The binder covered a surface of the KilA-N domain, from protein kilA of Escherichia phage P1, that ran from an arginine-bearing loop across a hydrophobic patch of strand to a charged helix and the loop following it.

Target sequence: STTLPVICGVEITTDRAGRYNLNALHRASGLGAHKAPAQWLRTLSAKQLIEELEKETMQNCIVSFEGRGGGTFAHELLAVEYAGWISPAFRLKVNQTFIDY

Starting antibody Fv: VH: EVQLLESGGGLVQPGGSLRLSCAASGFTIRDFVMSWVRQAPGKGLEWVSSILIIRDTTYYADSVKGRFTISRDNSKNTLYLQMNSLRAEDTAVYYCARQPIVRGLVPAEDPVWGQGTTVTVSS VL: QAVLTQPASLSASPGASASLTCTLRSGISVGDYIIYWYQQKPGSPPQYLLRYKSDSVKQQGSGVPSRFSGSKDASANAGILLISGLQSEDEADYYCMIELPDSEVFGGGTKLTVL

In silico complex, binder last:
């Protein structure tokens, strides 16, 4: 695909490794700070999933940086999991968008 | 086996242009993040530019933005670096590299480097 | 502040071990990154050695002897390349590297001399 996915009017940007911007997903959800990426990343299940994915792929699956264009960037499989943690309704929207994409 | 072979280096005056090529064999260039990395004489390695698997999105070091353009021709399995407005500080050996970045639940392969091509920018 | 800092040189005897450090700047945690290590001999391109994030996330390059290994020192915020049983052919420049979202960053390199 030559275009980035758009969810609820928000373009979901990627970094140079094709990892998706979780902050963009958070904005697309319309939910507050309690659903921000940092809150998800503190959960045991997120930590365990990240470790398992990194063991399987041998590459960084979560990367954060500050500044313009900054944010938390996640491997595509983790981005789907973050959407599911936000809410069931948002999970369905994100999953449908990625299937169509 | 997997190989990368750079060409197109040479002597050029400041303000001049060169186009570097990197011919890939043993793998399909479209499937990997590809990078250019340079090394000035007696100095360390400096990342220059990358082109991504999806969308051919490009990234550049601040020192070369606006002057260099990375691209690839998938039909020729070849990566390019167009270098314009060259400066003395661009003098270096330029390496083509296949990066260990892949999508999905697939283990990343080893990074691979070419032999390098030398660019000298001198009055 | 450089993102990655390596000592410029290190000397060690044949048969001994060398511990090469790669320190990340304040604000970037070594625990969050895979550290890639490369060897470069004069006149040659860099050669990939290994990558290391943790004991469960690590990979040795093809053909790289097991006496090369990676680790981390969290208190120093540093990646470590350990070379045991040093041989004369291990004399080379060694670079660490990390990937950031918009760039690749190399350390300045360490020249290892085997005396």
């Amino acid at each position: 695909s030559t275009t980035l996915p758009v969810i609820c009017g928000v373009e979901i940007t990627t970094d140079r490794a094709g990892r998706y911007n979780l902050n963009a997903l958070h904005r697309a959800s319309g939910l507050g700070a309690h659903k921000a990426p940092a809150q998800w990343l503190r959960t045991l299940s997120a930590k365990q999933l990240i470790e398992e994915l990194e063991k399987e792929t041998m590459q960084n699956c979560i990367v954060s940086f500050e500044g313009r264009g900054g944010g938390t960037f996640a491997h595509e499989l983790l981005a789907v999991e973050y959407a599911g943690w936000i809410s069931p309704a948002f999970r369905l929207k994100v999953n449908q968008t990625f299937i169509d994409y | 086996e997997v190989q990368l072979l750079e060409s197109g280096g040479g002597l050029v005056q400041p303000g001049g242009s060169l186009r570097l090529s990197c011919a890939a064999s043993g793998f399909t260039i479209r499937d990997f993040v590809m990078s250019w990395v340079r090394q000035a004489p007696g100095k360390g390695l400096e990342w220059v530019s990358s082109i991504l698997i999806i969308r051919d999105t490009t990234y550049y070091a601040d020192s070369v933005k606006g002057r260099f353009t990375i691209s690839r021709d998938n039909s020729k399995n070849t990566l390019y670096l167009q270098m314009n407005s060259l400066r003395a500080e661009d003098t270096a050996v330029y390496y083509c590299a296949r990066q260990p970045i892949v999508r999905g639940l697939v283990p990343a392969e080893d990074p691979v480097w070419g032999q390098g091509t030398t660019v000298t920018v001198s009055s | 502040q450089a993102v990655l800092t390596q000592p410029a040189s290190l000397s060690a005897s044949p048969g001994a071990s060398a511990s090469l450090t790669c320190t990340l700047r304040s604000g970037i945690s070594v625990g969050d990154y895979i550290i890639y290590w490369y060897q470069q001999k004069p006149g040659s391109p860099p050669q990939y050695l290994l990558r290391y994030k943790s004991d469960s996330v690590k990979q040795q390059g093809s053909g790289v002897p097991s006496r090369f290994s990676g680790s981390k020192d969290a208190s120093a915020n540093a990646g470590i390349l350990l070379i045991s049983g040093l041989q004369s052919e291990d004399e080379a420049d060694y670079y660490c590297m990390i990937e950031l979202p918009d760039s690749e960053v190399f350390g300045g390199g360490t020249k290892l001399t085997v005396l």

All structures and binding changes described here were predicted, and none was measured. Numbering is sequential along each chain rather than by an antibody scheme.

Heavy-chain L105S, in CDR-H3, made the starting design less likely to bind, by the model. The leucine had rested against target Leu77, whereas serine lay against Glu56. Losing that hydrophobic contact may have contributed, but hydrogen bonds to target Arg16 and Asn60 also disappeared elsewhere. Leucine stayed.

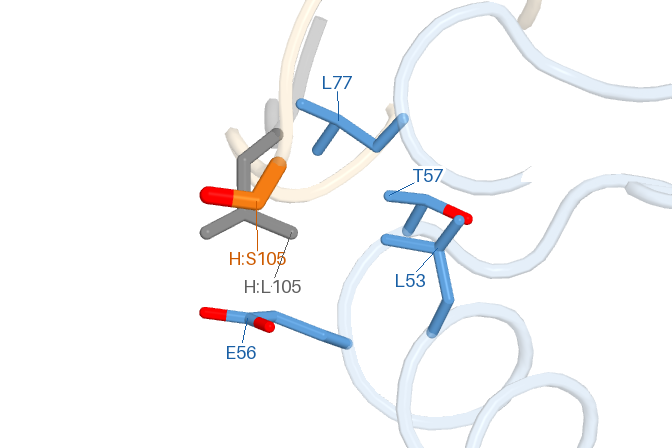
Heavy-chain L105S with target Glu56 and Leu77, showing the old side chain in gray, the new in orange and the target in blue. Dashes in these pictures mark polar contacts in a single prediction; the text counts only contacts that most of the models share.

With heavy-chain P107K and light-chain D102Y together, the model found binding far more likely. Both original CDR3 residues had only grazed the target. The lysine now lay along target Met58, while the tyrosine met Asp15, Phe65 and Gly69 and hydrogen-bonded to the Gly69 backbone. Longer side chains plausibly filled unused space, though neither replacement could be credited alone. This mutant became the best design so far.

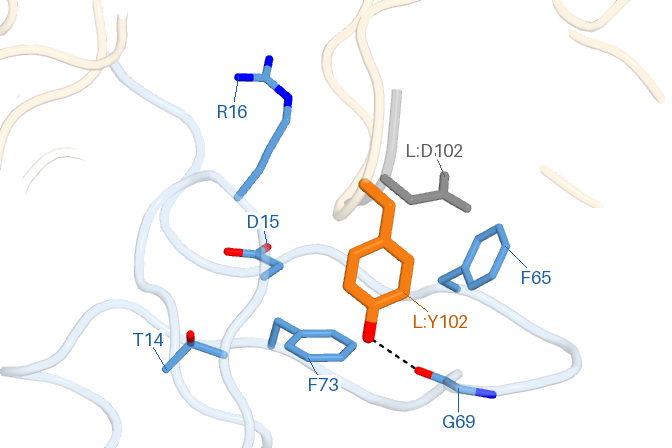
Light-chain D102Y with target Asp15, Phe65, Gly69 and Phe73.

Light-chain I28L left the predicted chance of binding about level with the best design so far. Neither side chain made steady contact with the target from this CDR-L1 position, and the replacement was dropped.

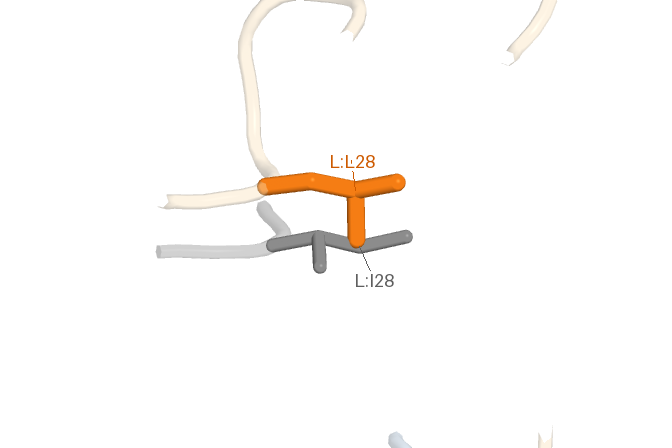
Light-chain I28L, with no target residue close enough to draw.

The light-chain P101E mutant was less likely to bind, by the model, and was discarded. The CDR-L3 proline had nestled among target Asp15, Val63, Phe65 and Phe73, with a backbone hydrogen bond to Arg16. Glutamate kept only the Phe65 contact. A carboxylate probably suited neither the hydrophobic patch nor its acidic neighbour.

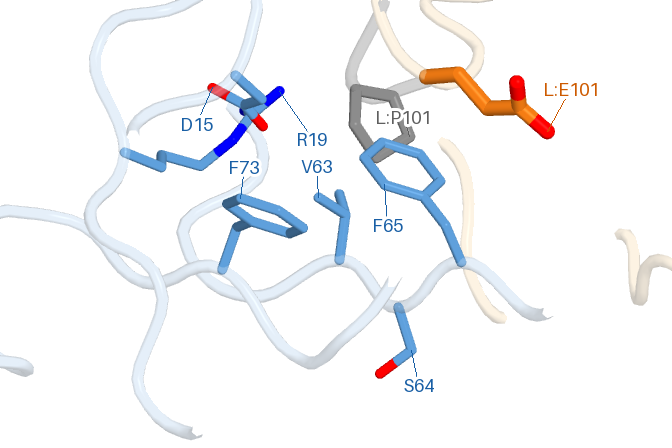
Light-chain P101E with target Asp15, Val63, Phe65 and Phe73.

Light-chain Y33T made binding neither more nor less likely in the model. The CDR-L1 tyrosine had touched target Val63 and hydrogen-bonded to the Ser64 backbone, while threonine merely brushed Asn60. The tyrosine's contacts seemed dispensable, though it was retained.

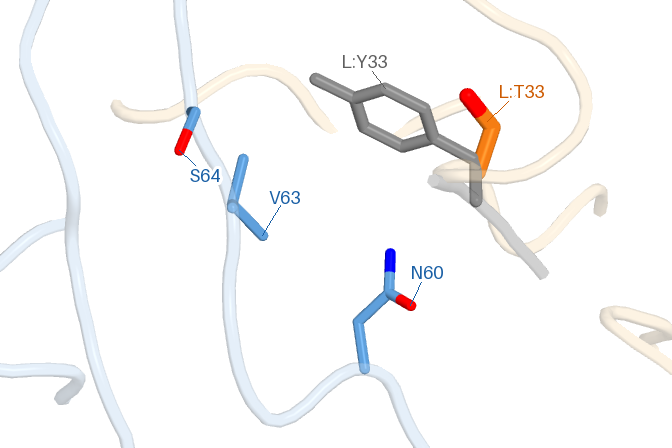
Light-chain Y33T with target Asn60, Val63 and Ser64.

Combining heavy-chain Q99G with light-chain E99D lowered the modelled likelihood of binding, and neither was kept. The heavy-chain position had no steady target contact either way, and aspartate preserved glutamate's salt bridges to target Arg16 and Arg19. These contacts did not explain the decline, though glycine may have loosened CDR-H3, where heavy-chain Lys107 left target Met58.

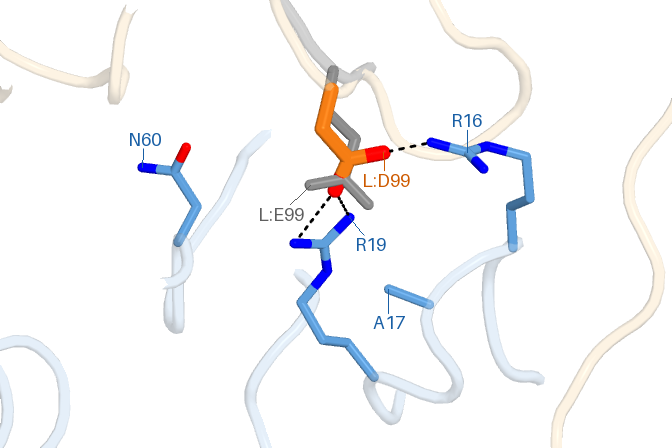
Light-chain E99D with target Arg16 and Arg19.

Heavy-chain I101Q and A108L, both in CDR-H3, gave a mutant predicted to be less likely to bind. Glutamine gave up isoleucine's contact with target Ala17. Leucine kept the backbone hydrogen bond to target Thr57 and reached Gln59. Nearby, heavy-chain Arg103 lost its salt bridge to target Glu76. The replacements' effects could not be separated, and both were dropped.

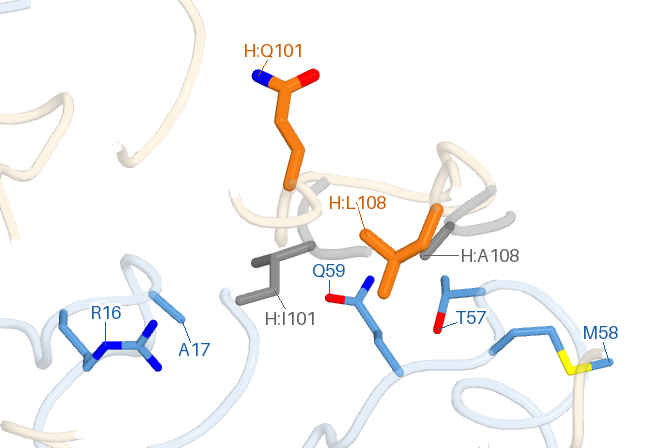
Heavy-chain I101Q and A108L with target Ala17, Thr57 and Gln59.

Light-chain I34T made binding far less likely, by the model, and was rejected. The CDR-L1 isoleucine had fitted against target Gln59 and Asn60. Threonine kept the backbone hydrogen bond to Asn60 and added side-chain bonding, but lost the close fit. Nonpolar bulk apparently mattered more than extra hydrogen bonding, even against polar residues.

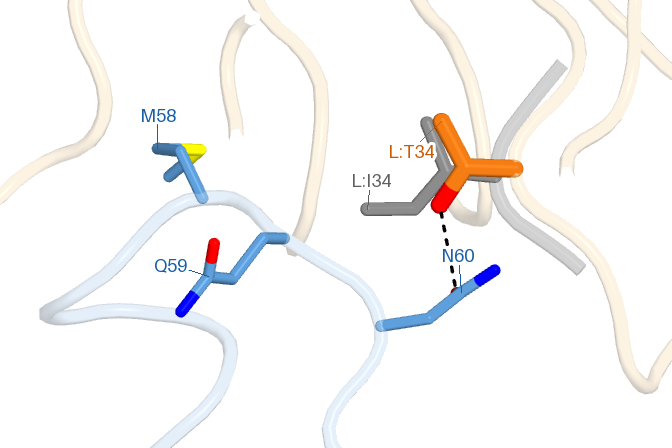
Light-chain I34T with target Met58, Gln59 and Asn60.

After light-chain D32F, the computed likelihood of binding hardly moved. Aspartate had skimmed target Asn60 and Ile62, and phenylalanine bonded to Asn60 only through its backbone. The ring found no partner from this CDR-L1 position and was not adopted.

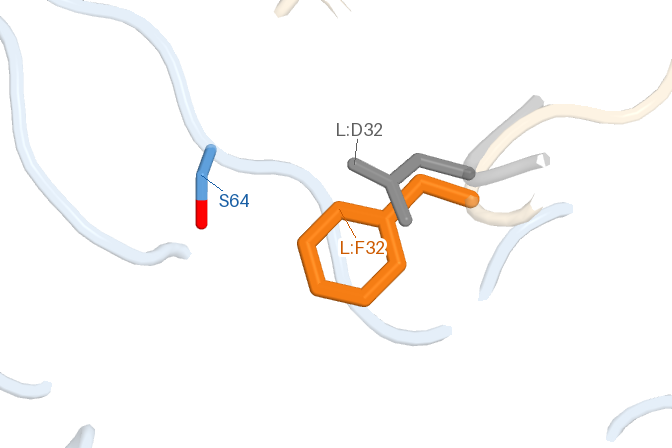
Light-chain D32F with target Ser64.

Heavy-chain A108V was about as likely to bind as the best design so far, by the model. Valine preserved the backbone hydrogen bond to target Thr57 and leaned on Thr57 and Gln59. Losses elsewhere in CDR-H3 may have offset this, and alanine remained.

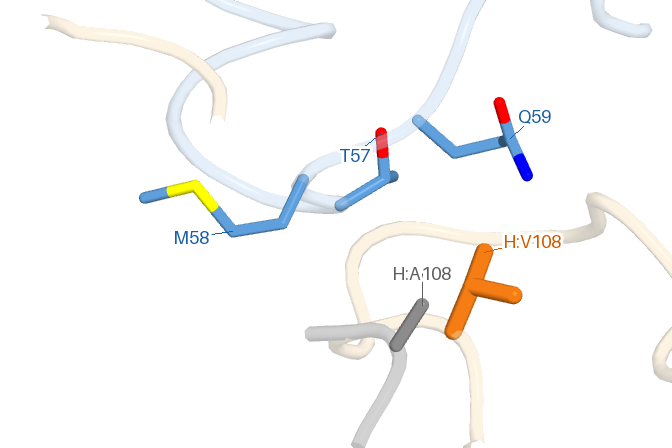
Heavy-chain A108V with target Thr57, Met58 and Gln59.

For heavy-chain I101T, the model gave much the same chance of binding. Threonine lost isoleucine's contact with target Ala17 and scarcely reached Gln59, suggesting that this loss alone had not caused the decline of the earlier I101Q and A108L pair. Isoleucine stayed.

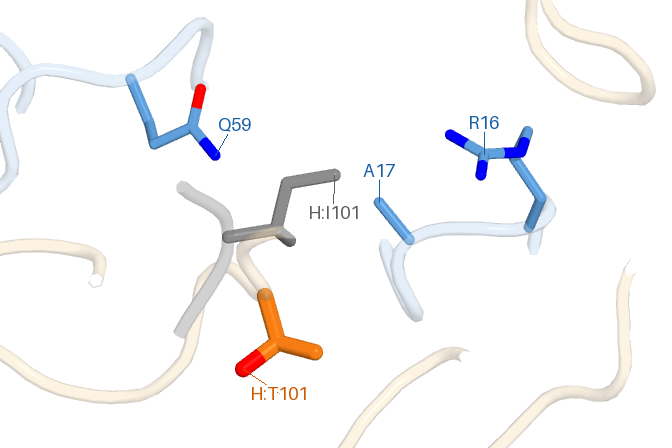
Heavy-chain I101T with target Arg16, Ala17 and Gln59.

Heavy-chain V102P made the design slightly more likely to bind, by the model, and was carried forward. Valine had offered a backbone hydrogen bond to target Gln59, whereas proline sat against both Arg19 and Gln59. Heavy-chain Pro100 also gained contact with target Gln59. The new ring may have steadied CDR-H3 in a close-fitting shape.

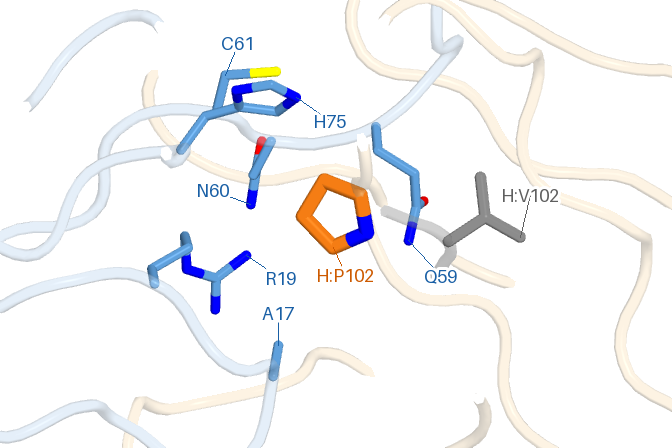
Heavy-chain V102P with target Ala17, Arg19 and Gln59.

With heavy-chain R55L, in CDR-H2, binding became more likely in the model. Arginine had touched target Leu4 and Tyr101 and hydrogen-bonded to Tyr20, Tyr101 and the Thr3 backbone. Leucine instead settled among target Thr2, Leu4 and Thr14, while heavy-chain Leu52 gained contact with target Arg16 and Ala17. A compact nonpolar group probably suited this surface by avoiding the cost of stripping water from a charge. This became the best design so far.

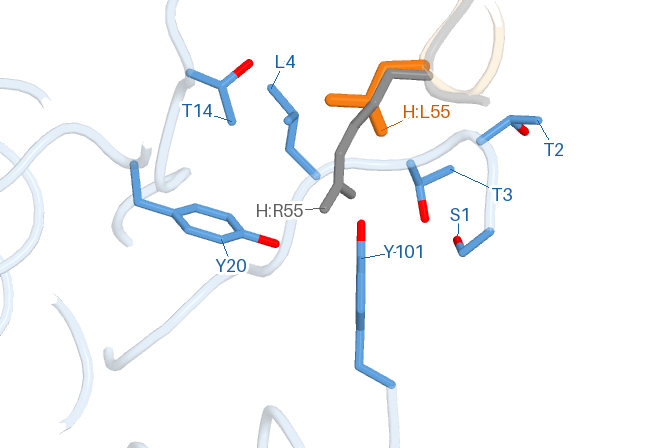
Heavy-chain R55L with target Thr2, Leu4, Thr14, Tyr20 and Tyr101.

Light-chain I28L, tried on this new background, again left binding about equally likely by prediction. Both residues lacked steady target contact, and isoleucine was retained.

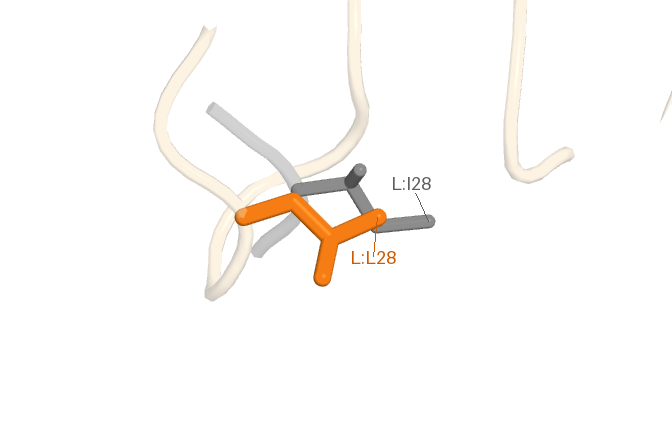
Light-chain I28L, with no target residue within drawing range.

The light-chain E104S mutant had an essentially unchanged chance of binding, by the model. The CDR-L3 glutamate had formed a salt bridge with target Arg16. Serine hydrogen-bonded to that arginine, as heavy-chain Gln99 now did, perhaps compensating for the lost charge. The replacement was set aside.

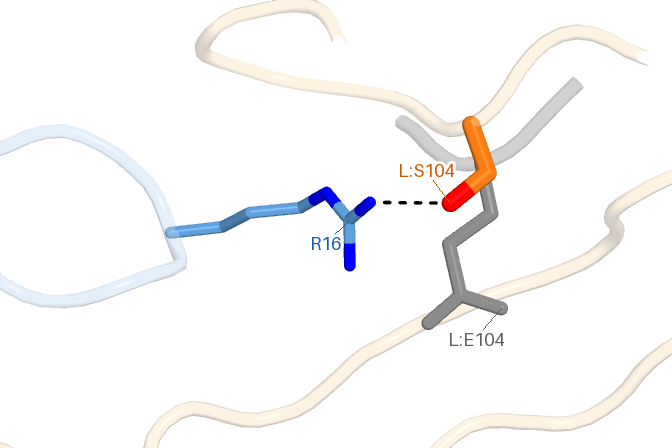
Light-chain E104S with target Arg16.

Heavy-chain L105N neither raised nor lowered the predicted likelihood of binding appreciably, and was not kept. Asparagine traded leucine's contact with target Leu77 for contact and a hydrogen bond with Glu56. That bond, which serine had lacked, might explain the tolerance, although the background had also changed.

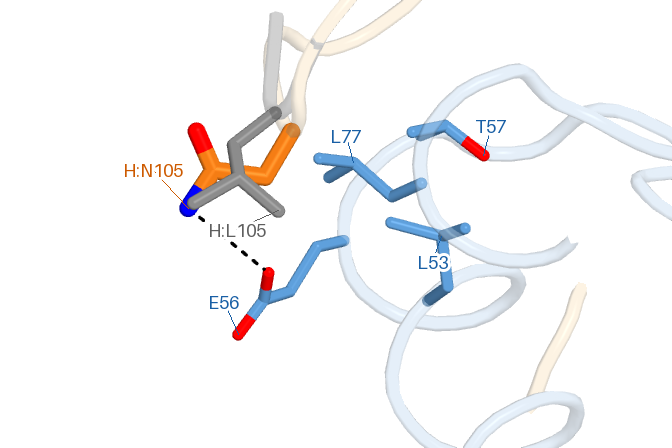
Heavy-chain L105N with target Glu56 and Leu77.

By the model, heavy-chain V33I left the design about as likely to bind as before. The larger CDR-H1 side chain kept valine's contact with target Arg16 and extended to Ala17, but contacts with target Met58 were lost elsewhere. Valine stayed.

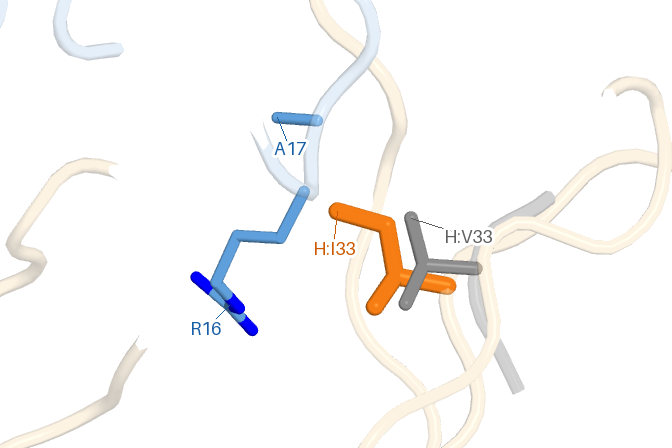
Heavy-chain V33I with target Arg16 and Ala17.

Heavy-chain Q99D and V106Y together made binding far less likely in the model, and both were discarded. Aspartate turned a glancing contact with target Arg16 into a salt bridge, while tyrosine, like valine, hardly reached target Glu56 and Thr57. Neither local change explained the result. Heavy-chain Pro102 came away from target Ala17 and Arg19, so CDR-H3 may have shifted.

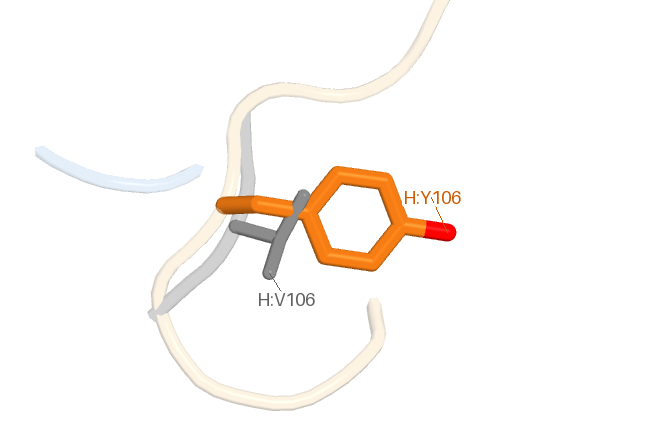
Heavy-chain V106Y, with no target residue near enough to show.

The overall best design carried heavy-chain R55L, V102P and P107K with light-chain D102Y. By the model, it was far more likely to bind than the start, and its interface was predicted with confidence.

Final sequence: VH: EVQLLESGGGLVQPGGSLRLSCAASGFTIRDFVMSWVRQAPGKGLEWVSSILIILDTTYYADSVKGRFTISRDNSKNTLYLQMNSLRAEDTAVYYCARQPIPRGLVKAEDPVWGQGTTVTVSS VL: QAVLTQPASLSASPGASASLTCTLRSGISVGDYIIYWYQQKPGSPPQYLLRYKSDSVKQQGSGVPSRFSGSKDASANAGILLISGLQSEDEADYYCMIELPYSEVFGGGTKLTVL

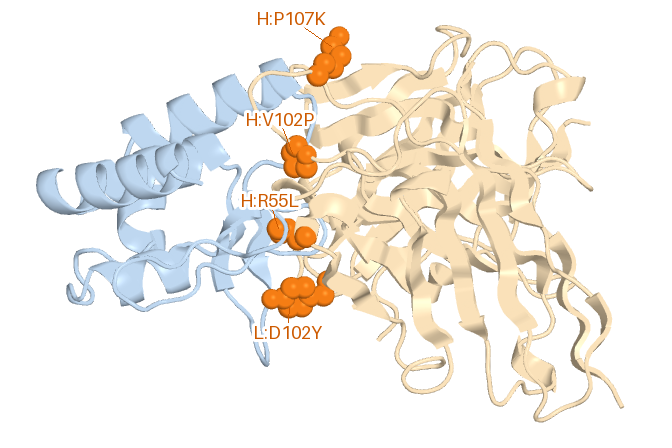
The whole final complex, with the target pale blue, the binder pale orange and side chains differing from the start as orange spheres.

The predictions favored close, largely nonpolar contact: light-chain Ile34 against target Gln59 and Asn60, light-chain Pro101 on the target's Val63, Phe65 and Phe73 patch, and heavy-chain Leu55 beside target Leu4. Heavy-chain Pro102 added a little. Aromatic light-chain Tyr102 near target Gly69 and long heavy-chain Lys107 against target Met58 were strongly favored as a pair. Acidic light-chain Glu99 and Glu104 met target Arg16, though serine sufficed at the latter, and heavy-chain position 105 accepted leucine or asparagine.

The predictions argued against threonine at light-chain 34, glutamate at light-chain 101 and serine at heavy-chain 105. They also suggested caution in replacing heavy-chain Gln99, although it was changed only in pairs. On this surface, an added hydrogen bond or salt bridge did not reliably make up for a lost fit.